# Design review: an antibody Fv against a Micromonospora VOC domain protein

The binder covers a stretch of beta sheet on a VOC domain-containing protein from Micromonospora. Aromatic and aliphatic side chains line this surface, bordered by acidic loops, an asparagine-bearing turn and a C-terminal tail rich in proline and alanine. All structures and binding outcomes here are computed predictions, not measurements.

Target sequence: MTISNAVTWFEIGTERPDEAQRFYGDLFGWRFTEEGTGETSYRTTEGAGAGIGGAIRGTAGTGPNYAIFYVQVTDVAETCRRAEAAGGKVVVPVKTNPNGLTLAHLLDPAGNHVGVFAPPPAGA

Starting Fv: VH: QVQLVQSGAEVKKPGASVKVSCKASGYTSLPGSYHWVRQAPGQGLEWMGWIQVGDGTPNYTQMFQGRVTMTRDTSISTAYMEVSRLRSDDTAVYYCARHRYTLQEYENKQVWGKGTTVTVSS VL: QSALTQPPSASGSPGQSVTISCTGTSSDIGGYNYVSWYQQHPGKAPKLMIYEVSKRPSGVPDRFSGSKSGNTASLTVSGLQAEDEADYYCSSAASRHTVVFGGGTKLTVL

A model of the two together, with the target as the first chain:
């Protein structure tokens, strides 16, 4: 049986990605790989290697800093619709990456920031 | 630099089962999937199914539904593919491939194992 | 039912260009932009040459290019070299959860 709606990723959004990488690297021993291209960086880590992985995302000064987890869902757009009906707010609208992965960012009713994503299709 | 190491060759009789392992190294906690593809002697590639690393959800082609089970153990970075009720036409090289994605912009990265030969004969 | 059709063989001389076709349906190649091309030398695992119709992974030379029109995808190999002699397979998404392969094309460099 699969586990639906699991937390499978984390993300640290920051305008100072070099500083964040040094901080988490020094504090927790996390090692990072730069995956980003162009204007923004996306530095991935396996964390301690036994749990979920995550990334430091360079925001280039757009939007606030954040540290969030992502819930892996089947349908991001439907999740966003249900979140708003339940008193939440969509703060990053559904984005579809070229490989078909979709993601969004929500606030719960108290304003806590969380992410949701759906994996790319099999052929991607 | 992910590498995939598959279990060794197998010789089986019709009606038996085989379980092939595929151990990954490198960035094994990253989002991704394992795909299983087989190739009978002198034949083309045949996609069998896939399993998501994150939540362990498998999907199989209709041809293998009910005969194949794909699983993974994230603690040892290993995927498994088991075929039951083997027939002689299941003789093939069985490949695993790991597809990797991130939640940001991304170059498609695939790594393939070297294949596991399964021979089904009386 | 959604096997992709490739010519069984193709050939060209060194330095020439060869195009290999891959024809499917509106349910696979026509309906998705997730077409891949794989090169396979004898006894080796397949190697990804093209993904998402026309994108090249790092390390794949730009003489390999991909495209599609309607239900047909194409791989073009320009400036043929001896090492390009191999089997080539296309694949496409056939649904969100399934992939289909073409039958393969043996490319001979004369």
């Amino acid at each position: 049986m699969t586990i639906s709606n699991a937390v499978t990723w984390f993300e640290i959004g920051t305008e100072r990605p070099d500083e964040a990488q040094r901080f988490y690297g020094d504090l927790f021993g996390w090692r990072f790989t730069e995956e980003g291209t162009g204007e923004t960086s996306y530095r991935t880590t396996e964390g301690a290697g036994a749990g979920i992985g995550g990334a430091i995302r360079g925001t280039a000064g757009t939007g606030p800093n954040y540290a969030i987890f992502y819930v892996q869902v089947t349908d991001v757009a439907e999740t966003c619709r249900r979140a708003e009906a339940a008193g939440g707010k969509v703060v990053v609208p559904v984005k579809t990456n070229p490989n078909g992965l979709t993601l969004a960012h929500l606030l719960d009713p108290a304003g806590n920031h969380v992410g949701v994503f759906a994996p790319p299709p099999a052929g991607a | 630099q992910v590498q995939l190491v598959q279990s060794g060759a197998e010789v089986k009789k019709p009606g038996a089962s085989v379980k092939v392992s595929c151990k990954a190294s490198g960035y094994t906690s990253l989002p991704g999937s394992y795909h299983w593809v087989r190739q009978a002697p002198g034949q083309g590639l045949e996609w069998m199914g896939w399993i998501q690393v994150g939540d362990g959800t498998p999907n199989y082609t209709q041809m293998f539904q009910g005969r194949v089970t794909m699983t993974r153990d994230t603690s040892i970075s290993t995927a498994y593919m088991e075929v039951s009720r083997l027939r002689s036409d299941d003789t093939a090289v069985y490949y695993c491939a790991r597809h990797r994605y991130t939640l940001q912009e991304y170059e498609n990265k695939q790594v393939w194992g070297k294949g596991t030969t399964v021979t089904v004969s009386s | 039912q959604s096997a992709l059709t490739q010519p069984p063989s193709a050939s060209g001389s060194p330095g020439q260009s060869v195009t290999i076709s891959c024809t499917g349906t509106s349910s696979d190649i026509g309906g998705y932009n997730y077409v891949s091309w794989y090169q396979q030398h004898p006894g080796k695992a397949p190697k990804l040459m093209i993904y998402e119709v026309s994108k090249r992974p790092s390390g794949v030379p730009d003489r390999f290019s991909g495209s599609k029109s309607g239900n047909t995808a194409s791989l073009t190999v320009s400036g043929l070299q001896a090492e390009d002699e191999a089997d080539y397979y296309c694949s496409s998404a056939a649904s969100r959860h399934t992939v289909v392969f073409g039958g393969g094309t043996k490319l001979t460099v004369l």

Binder residues are marked HC (heavy chain) or LC (light chain), and unmarked residues belong to the target. Numbering is sequential along each chain, with no antibody scheme applied. Each variant is built on and compared with the baseline, the best design so far.

## HC P58->H + HC L103->V

HC P58, in CDR-H2, grazes target T2. HC L103, in CDR-H3, sits against target W9, Y70, L101 and F117, and its backbone hydrogen-bonds to N97.

I'd call the pair neutral for predicted binding, and the baseline stays. Histidine remains peripheral. Valine keeps the aromatic contacts and hydrogen bond while trading target L101 for target L103, suggesting that a shorter hydrophobic side chain can serve here.

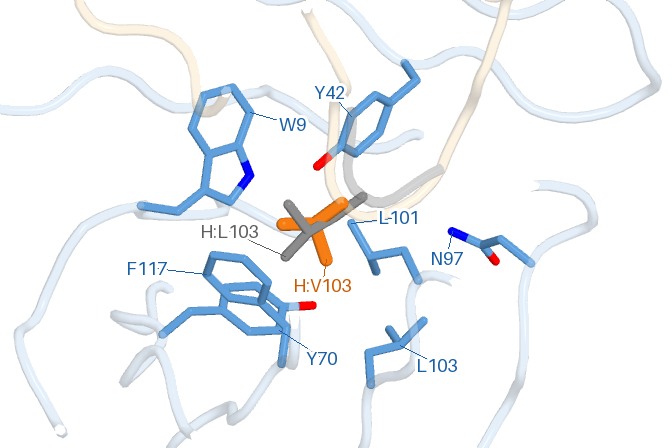
HC L103->V, with the old side chain gray, the new one orange, and target W9, Y42, Y70, N97, L101, L103 and F117 blue. Dashes in these pictures mark polar contacts in a single prediction; a bond that most other predictions lack is treated as absent in the text.

## HC Y27->L + HC H35->K

In CDR-H1, HC Y27 rests on target E46 and bonds to it through its backbone, while HC H35 touches A122 in the tail.

The mutant should bind about as the baseline does, and is not kept. Leucine loses the packing but retains the backbone bond, and lysine hydrogen-bonds to the A122 backbone. These changes may offset each other.

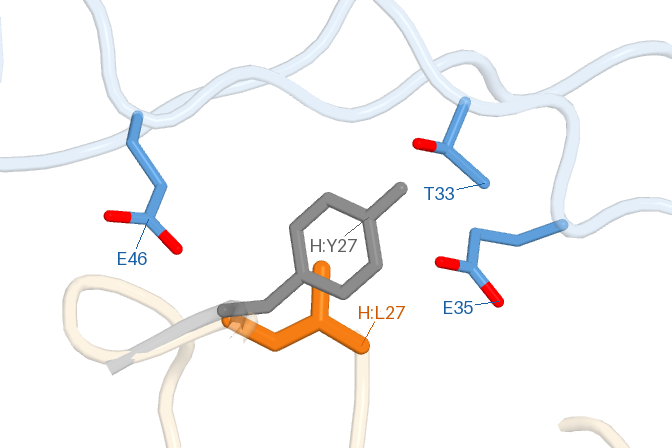
HC Y27->L beside target T33, E35 and E46.

## HC G56->S + LC Y34->W

HC G56 lies at the fringe, near target T2. LC Y34, in CDR-L1, bridges turn and tail, hydrogen-bonding to the P98 and G100 backbones and contacting N99, P121, G123 and A124.

With these mutations, predicted affinity roughly holds, and the baseline stands. Serine finds no lasting partner. Tryptophan preserves the bridge and the P98 bond, so another aromatic ring seems acceptable.

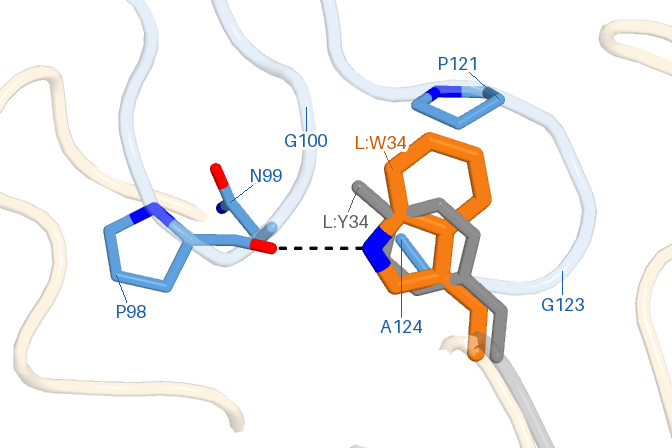
LC Y34->W with target P98, N99, G100, P121, G123 and A124.

## HC L103->G + LC R96->W

HC L103 occupies the hydrophobic patch around target W9. LC R96, in CDR-L3, lies against P121 and hydrogen-bonds to the P119 and A122 backbones.

I'd call this a heavy loss for predicted binding, and it is dropped. No reliable bound arrangement emerges. Glycine would vacate the patch and tryptophan could disrupt the hold on the tail, so either may be responsible.

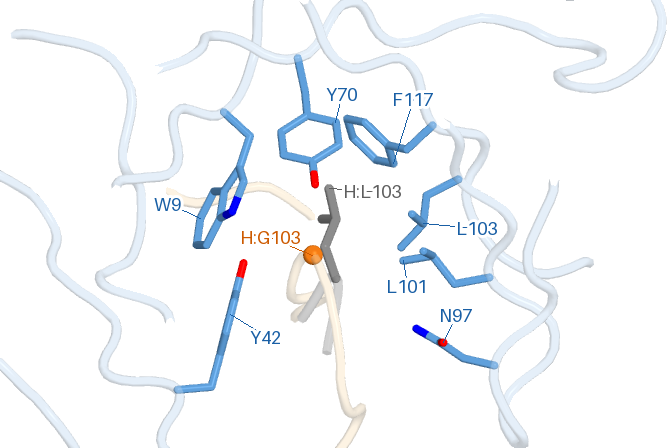
HC L103->G with target W9, Y42, Y70, N97, L101, L103 and F117.

## HC Y27->H + HC T102->R

HC Y27 contacts target E46, and HC T102, in CDR-H3, leans on Y42.

This mutant should bind less avidly than the baseline and is set aside. Histidine leaves E46 for a hydrogen bond to T33, while arginine forms a salt bridge with E35 and touches Y42 and T44. These favorable-looking contacts do not explain the decline, though losing E46 or accommodating arginine's bulk might.

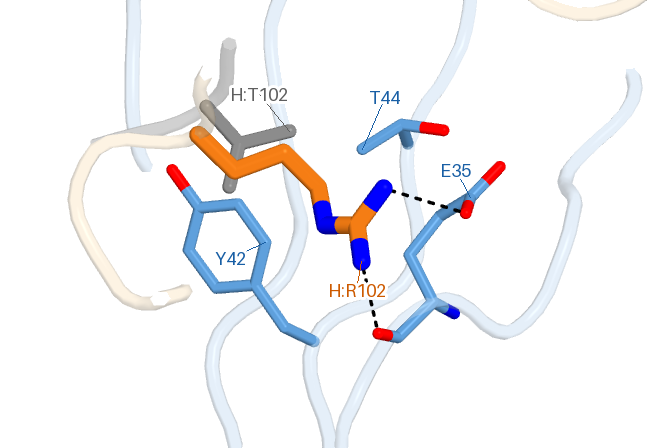
HC T102->R beside target E35, Y42 and T44.

## HC Q104->L + LC V99->I

HC Q104, in CDR-H3, lies against target Y42, and LC V99, in CDR-L3, against A122.

As a result of these mutations, predicted affinity decreases, so neither is retained. Both new residues keep those partners, with leucine adding T40 and isoleucine G123. The extra hydrophobic contact brings no net benefit, and the cause of the loss is unclear.

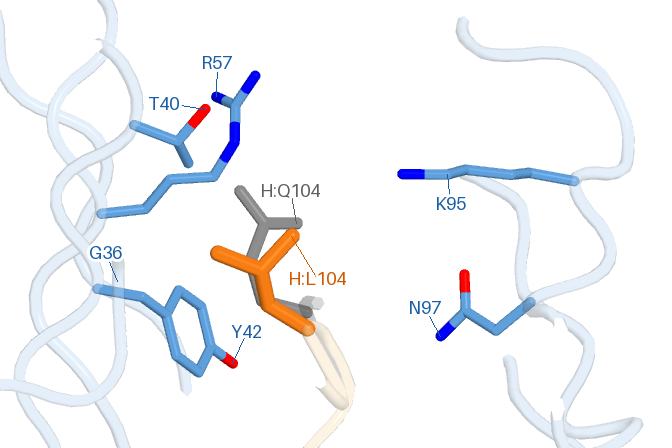
HC Q104->L with target G36, T40, Y42, R57, K95 and N97.

## HC Y101->E + LC Y34->S

HC Y101, in CDR-H3, covers target L101, P119 and P120, while LC Y34 spans turn and tail.

I'd call the pair a major setback for predicted binding, and the baseline stays. The binder cannot be placed with confidence. Probably neither glutamate nor serine replaces the broad surface that a ring offers to prolines, but their effects cannot be separated.

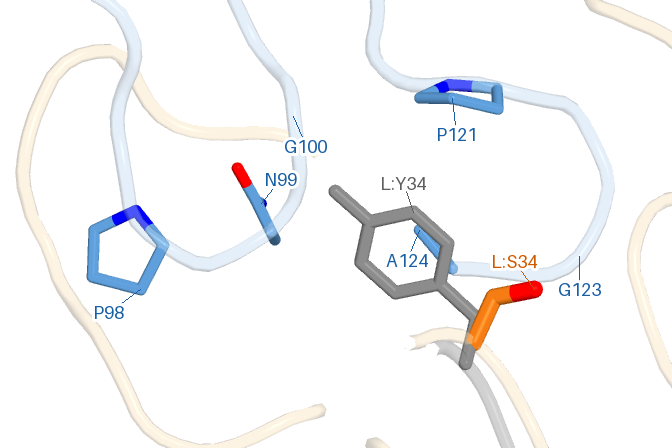
LC Y34->S with target P98, N99, G100, P121, G123 and A124.

## HC L30->I + LC T98->V

HC L30, in CDR-H1, contacts target W9. LC T98, in CDR-L3, only brushes A122.

The mutant should bind much like the baseline, which remains in place. Isoleucine keeps W9 and reaches E46, while valine stays marginal. Nearby, HC S29 gains target I52 and G53 as HC Y27 loses its packing against E46, apparently an even exchange.

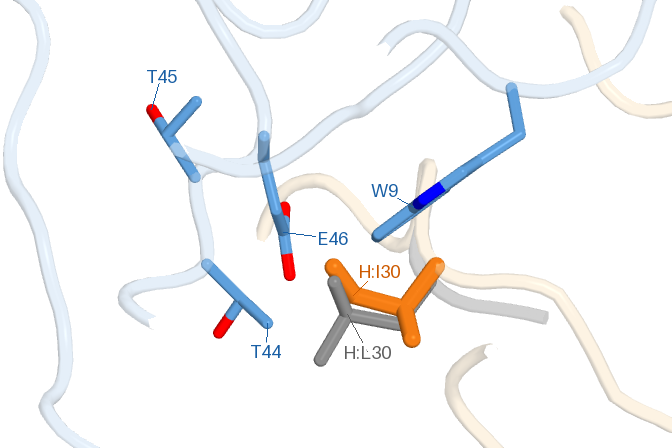
HC L30->I beside target W9, T44, T45 and E46.

## HC H35->I + HC G54->Y

HC H35 touches target A122, and HC G54, in CDR-H2, just reaches T8 and Q72.

With this pair, predicted affinity falls sharply, and both are discarded. There is no dependable complex to inspect. Tyrosine may not fit where glycine sits, or isoleucine may remove a useful polar group beside the tail.

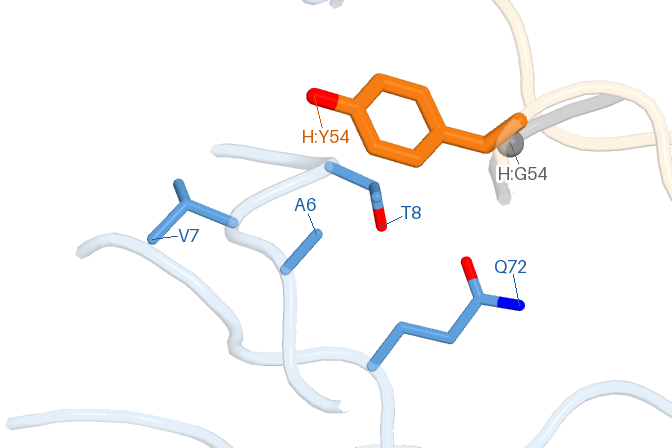
HC G54->Y with target A6, V7, T8 and Q72.

## HC G54->K + LC S36->D

Both residues make only glancing contact, HC G54 with target T8 and Q72, and LC S36 of CDR-L1 with G123.

I'd call this variant a loser for predicted binding, and it is not kept. Lysine settles against T8 and aspartate remains marginal, which explains little. Both HC G54 replacements accompany losses, hinting that the loop prefers glycine, although neither is tested alone.

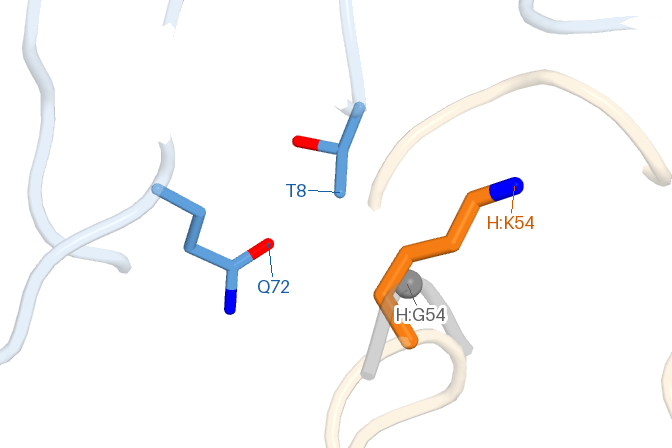
HC G54->K beside target T8 and Q72.

## HC P31->V + HC Q104->G

HC P31, in CDR-H1, rests on target W9, and HC Q104 on Y42.

The mutant should bind more avidly, and it becomes the baseline. Valine covers both T8 and W9, while glycine only skims Y42 and N97. HC L30 gains T8, HC T102 gains W9 and HC R100 hydrogen-bonds to T44, as some CDR-H1 contacts with E46 disappear. Removing proline's constraint, adding glycine's flexibility, or both may let the loops settle onto the sheet.

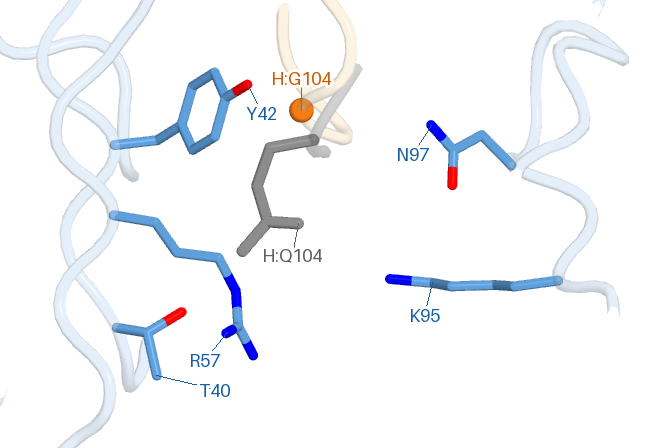
HC Q104->G with target T40, Y42, R57, K95 and N97.

## LC Y34->E + LC E52->M

LC Y34 still links turn and tail, and LC E52, in CDR-L2, contacts target N99.

As a result of these mutations, predicted affinity decreases, leaving the baseline unchanged. Glutamate keeps the tail contacts but loses the turn, and methionine merely grazes P98. The light chain's retreat from the turn is a plausible cause, consistent with a preference for a ring at LC 34.

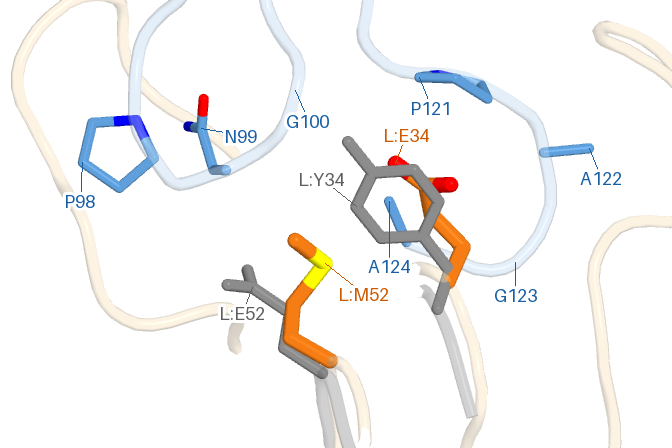
LC Y34->E + LC E52->M with target P98 to G100 and P121 to A124.

## HC E105->G

HC E105, in CDR-H3, forms a salt bridge with target K95 and lies against N97 and P98.

I'd call this mutation a winner for predicted binding, and it joins the baseline. Glycine only brushes N99, LC Y34 loses its P98 bond, and LC E52 leaves N99. The gain belongs to this mutation alone, yet the contacts do not explain it. Glycine may relieve loop strain or avoid the cost of stripping water from a charge.

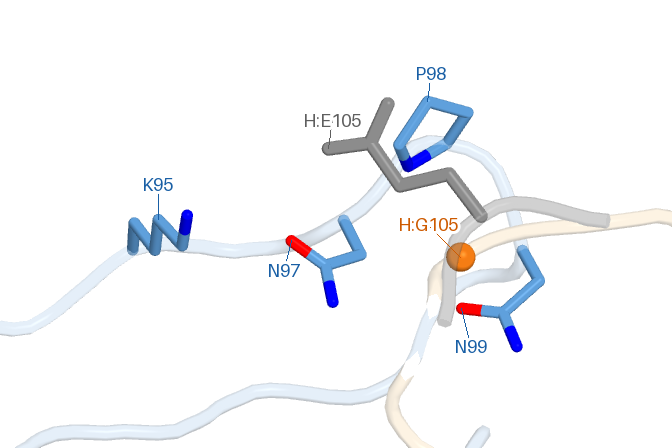
HC E105->G beside target K95, N97, P98 and N99.

## HC T102->S + LC Y34->F

HC T102 now touches target W9 and T44, with a backbone hydrogen bond to N99. LC Y34 contacts P121, G123 and A124.

This mutant should bind more avidly than the baseline, and both mutations carry forward. Serine keeps the N99 bond and adds one to E35, although HC R100 loses its E35 salt bridge. Phenylalanine covers N99 and G100 as well as the tail, suggesting the hydroxyl is dispensable. HC Y106 also gains a bond to the T40 backbone. Either mutation could drive the improvement.

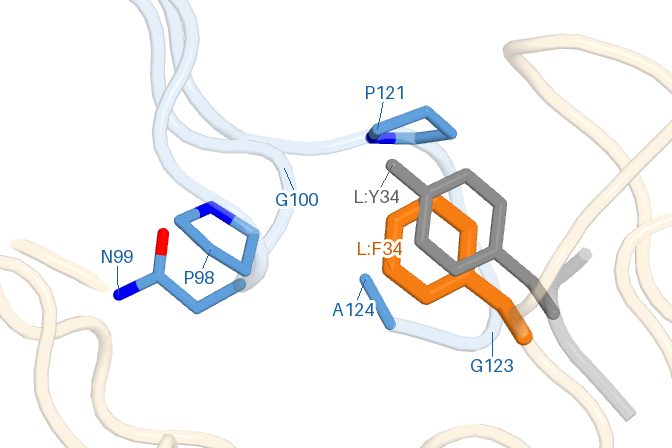
LC Y34->F with target P98, N99, G100, P121, G123 and A124.

## HC S102->T + LC K55->R

HC S102 hydrogen-bonds to target E35 and N99. LC K55, in CDR-L2, scarcely reaches P98.

With these mutations, predicted affinity drops steeply, and the baseline stands. Threonine returns to W9 and T44 without either bond, and HC Y106 loses E35, G36 and T40. Arginine has no stable contact. Threonine's extra methyl may shift CDR-H3, though a contribution from LC K55->R cannot be excluded.

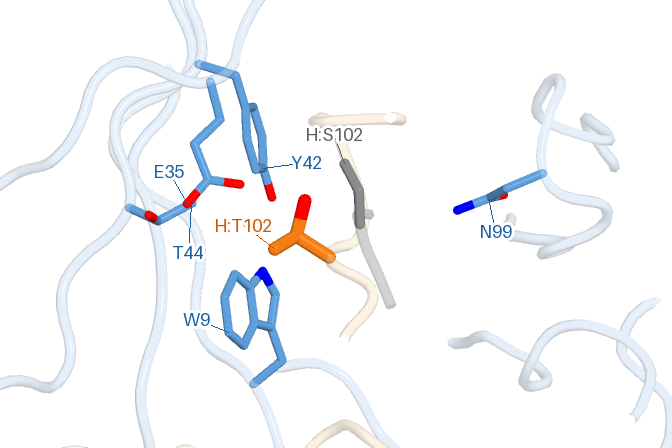
HC S102->T with target W9, E35, Y42, T44 and N99.

## HC Y106->E

HC Y106, in CDR-H3, lies across target E35, G36 and Y42. It hydrogen-bonds to the T40 backbone and, through its own backbone, to N99.

The mutant should bind far less avidly than the baseline and is rejected. Glutamate makes only a backbone-to-backbone bond with E35, and HC S102 and HC N108 each lose a bond to N99. Losing the ring and placing an acid near E35 probably unsettles the wider loop.

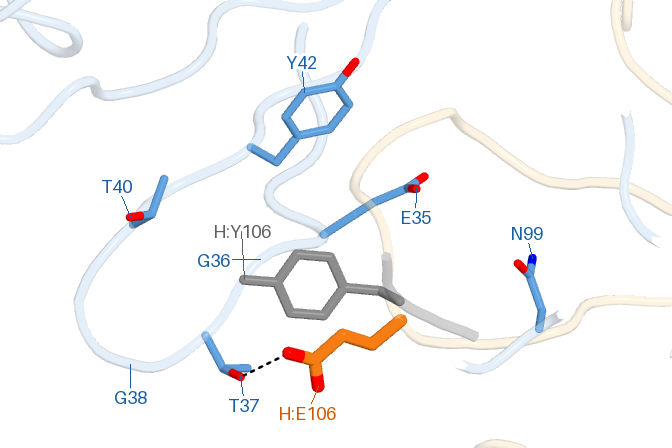
HC Y106->E with target E35 to G38, T40, Y42 and N99.

## The resulting design

The best design carries HC P31->V + HC T102->S + HC Q104->G + HC E105->G + LC Y34->F. It is predicted to bind far better than the starting Fv, with a confidently modelled interface.

Final Fv: VH: QVQLVQSGAEVKKPGASVKVSCKASGYTSLVGSYHWVRQAPGQGLEWMGWIQVGDGTPNYTQMFQGRVTMTRDTSISTAYMEVSRLRSDDTAVYYCARHRYSLGGYENKQVWGKGTTVTVSS VL: QSALTQPPSASGSPGQSVTISCTGTSSDIGGYNFVSWYQQHPGKAPKLMIYEVSKRPSGVPDRFSGSKSGNTASLTVSGLQAEDEADYYCSSAASRHTVVFGGGTKLTVL

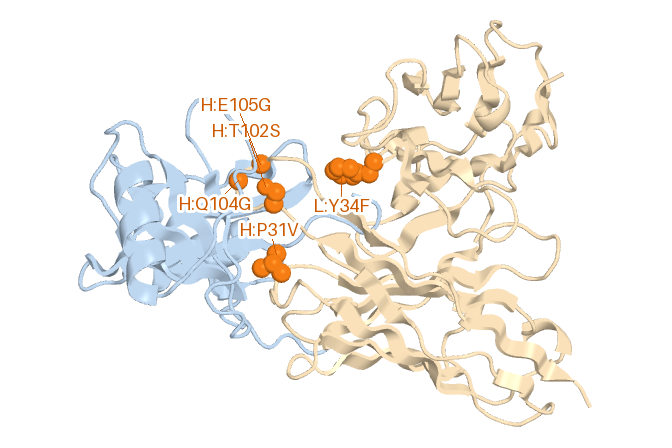
The whole final complex, with the target pale blue, the binder pale orange and side chains that differ from the start as orange spheres.

## What this target wants from a binder

On the sheet, the predictions favor aliphatic side chains: HC L103 against target W9, Y70, L101 and F117, and HC V31 against T8, W9 and F117. Valine appears tolerable at HC 103.

In CDR-H3, they favor a small hydrogen-bonding serine at HC 102, glycines at HC 104 and HC 105, and tyrosine at HC 106. This arrangement engages both the target's E35 loop and N99, helped by HC N108. Only the HC 105 and HC 106 preferences rest on single mutations.

Along the tail, they favor an aromatic ring at LC 34, with HC Y101 against target P119 and P120, and LC R96 bonding to the tail's backbone.

The predictions argue against glutamate at HC 106 and, less strongly, at HC 105. Paired mutations also counsel against glycine at HC 103, large residues at HC 54, threonine or arginine at HC 102, tryptophan at LC 96, and polar, non-aromatic replacements at HC 101 or LC 34. An added salt bridge or extra packing does not by itself signal better predicted binding on this surface.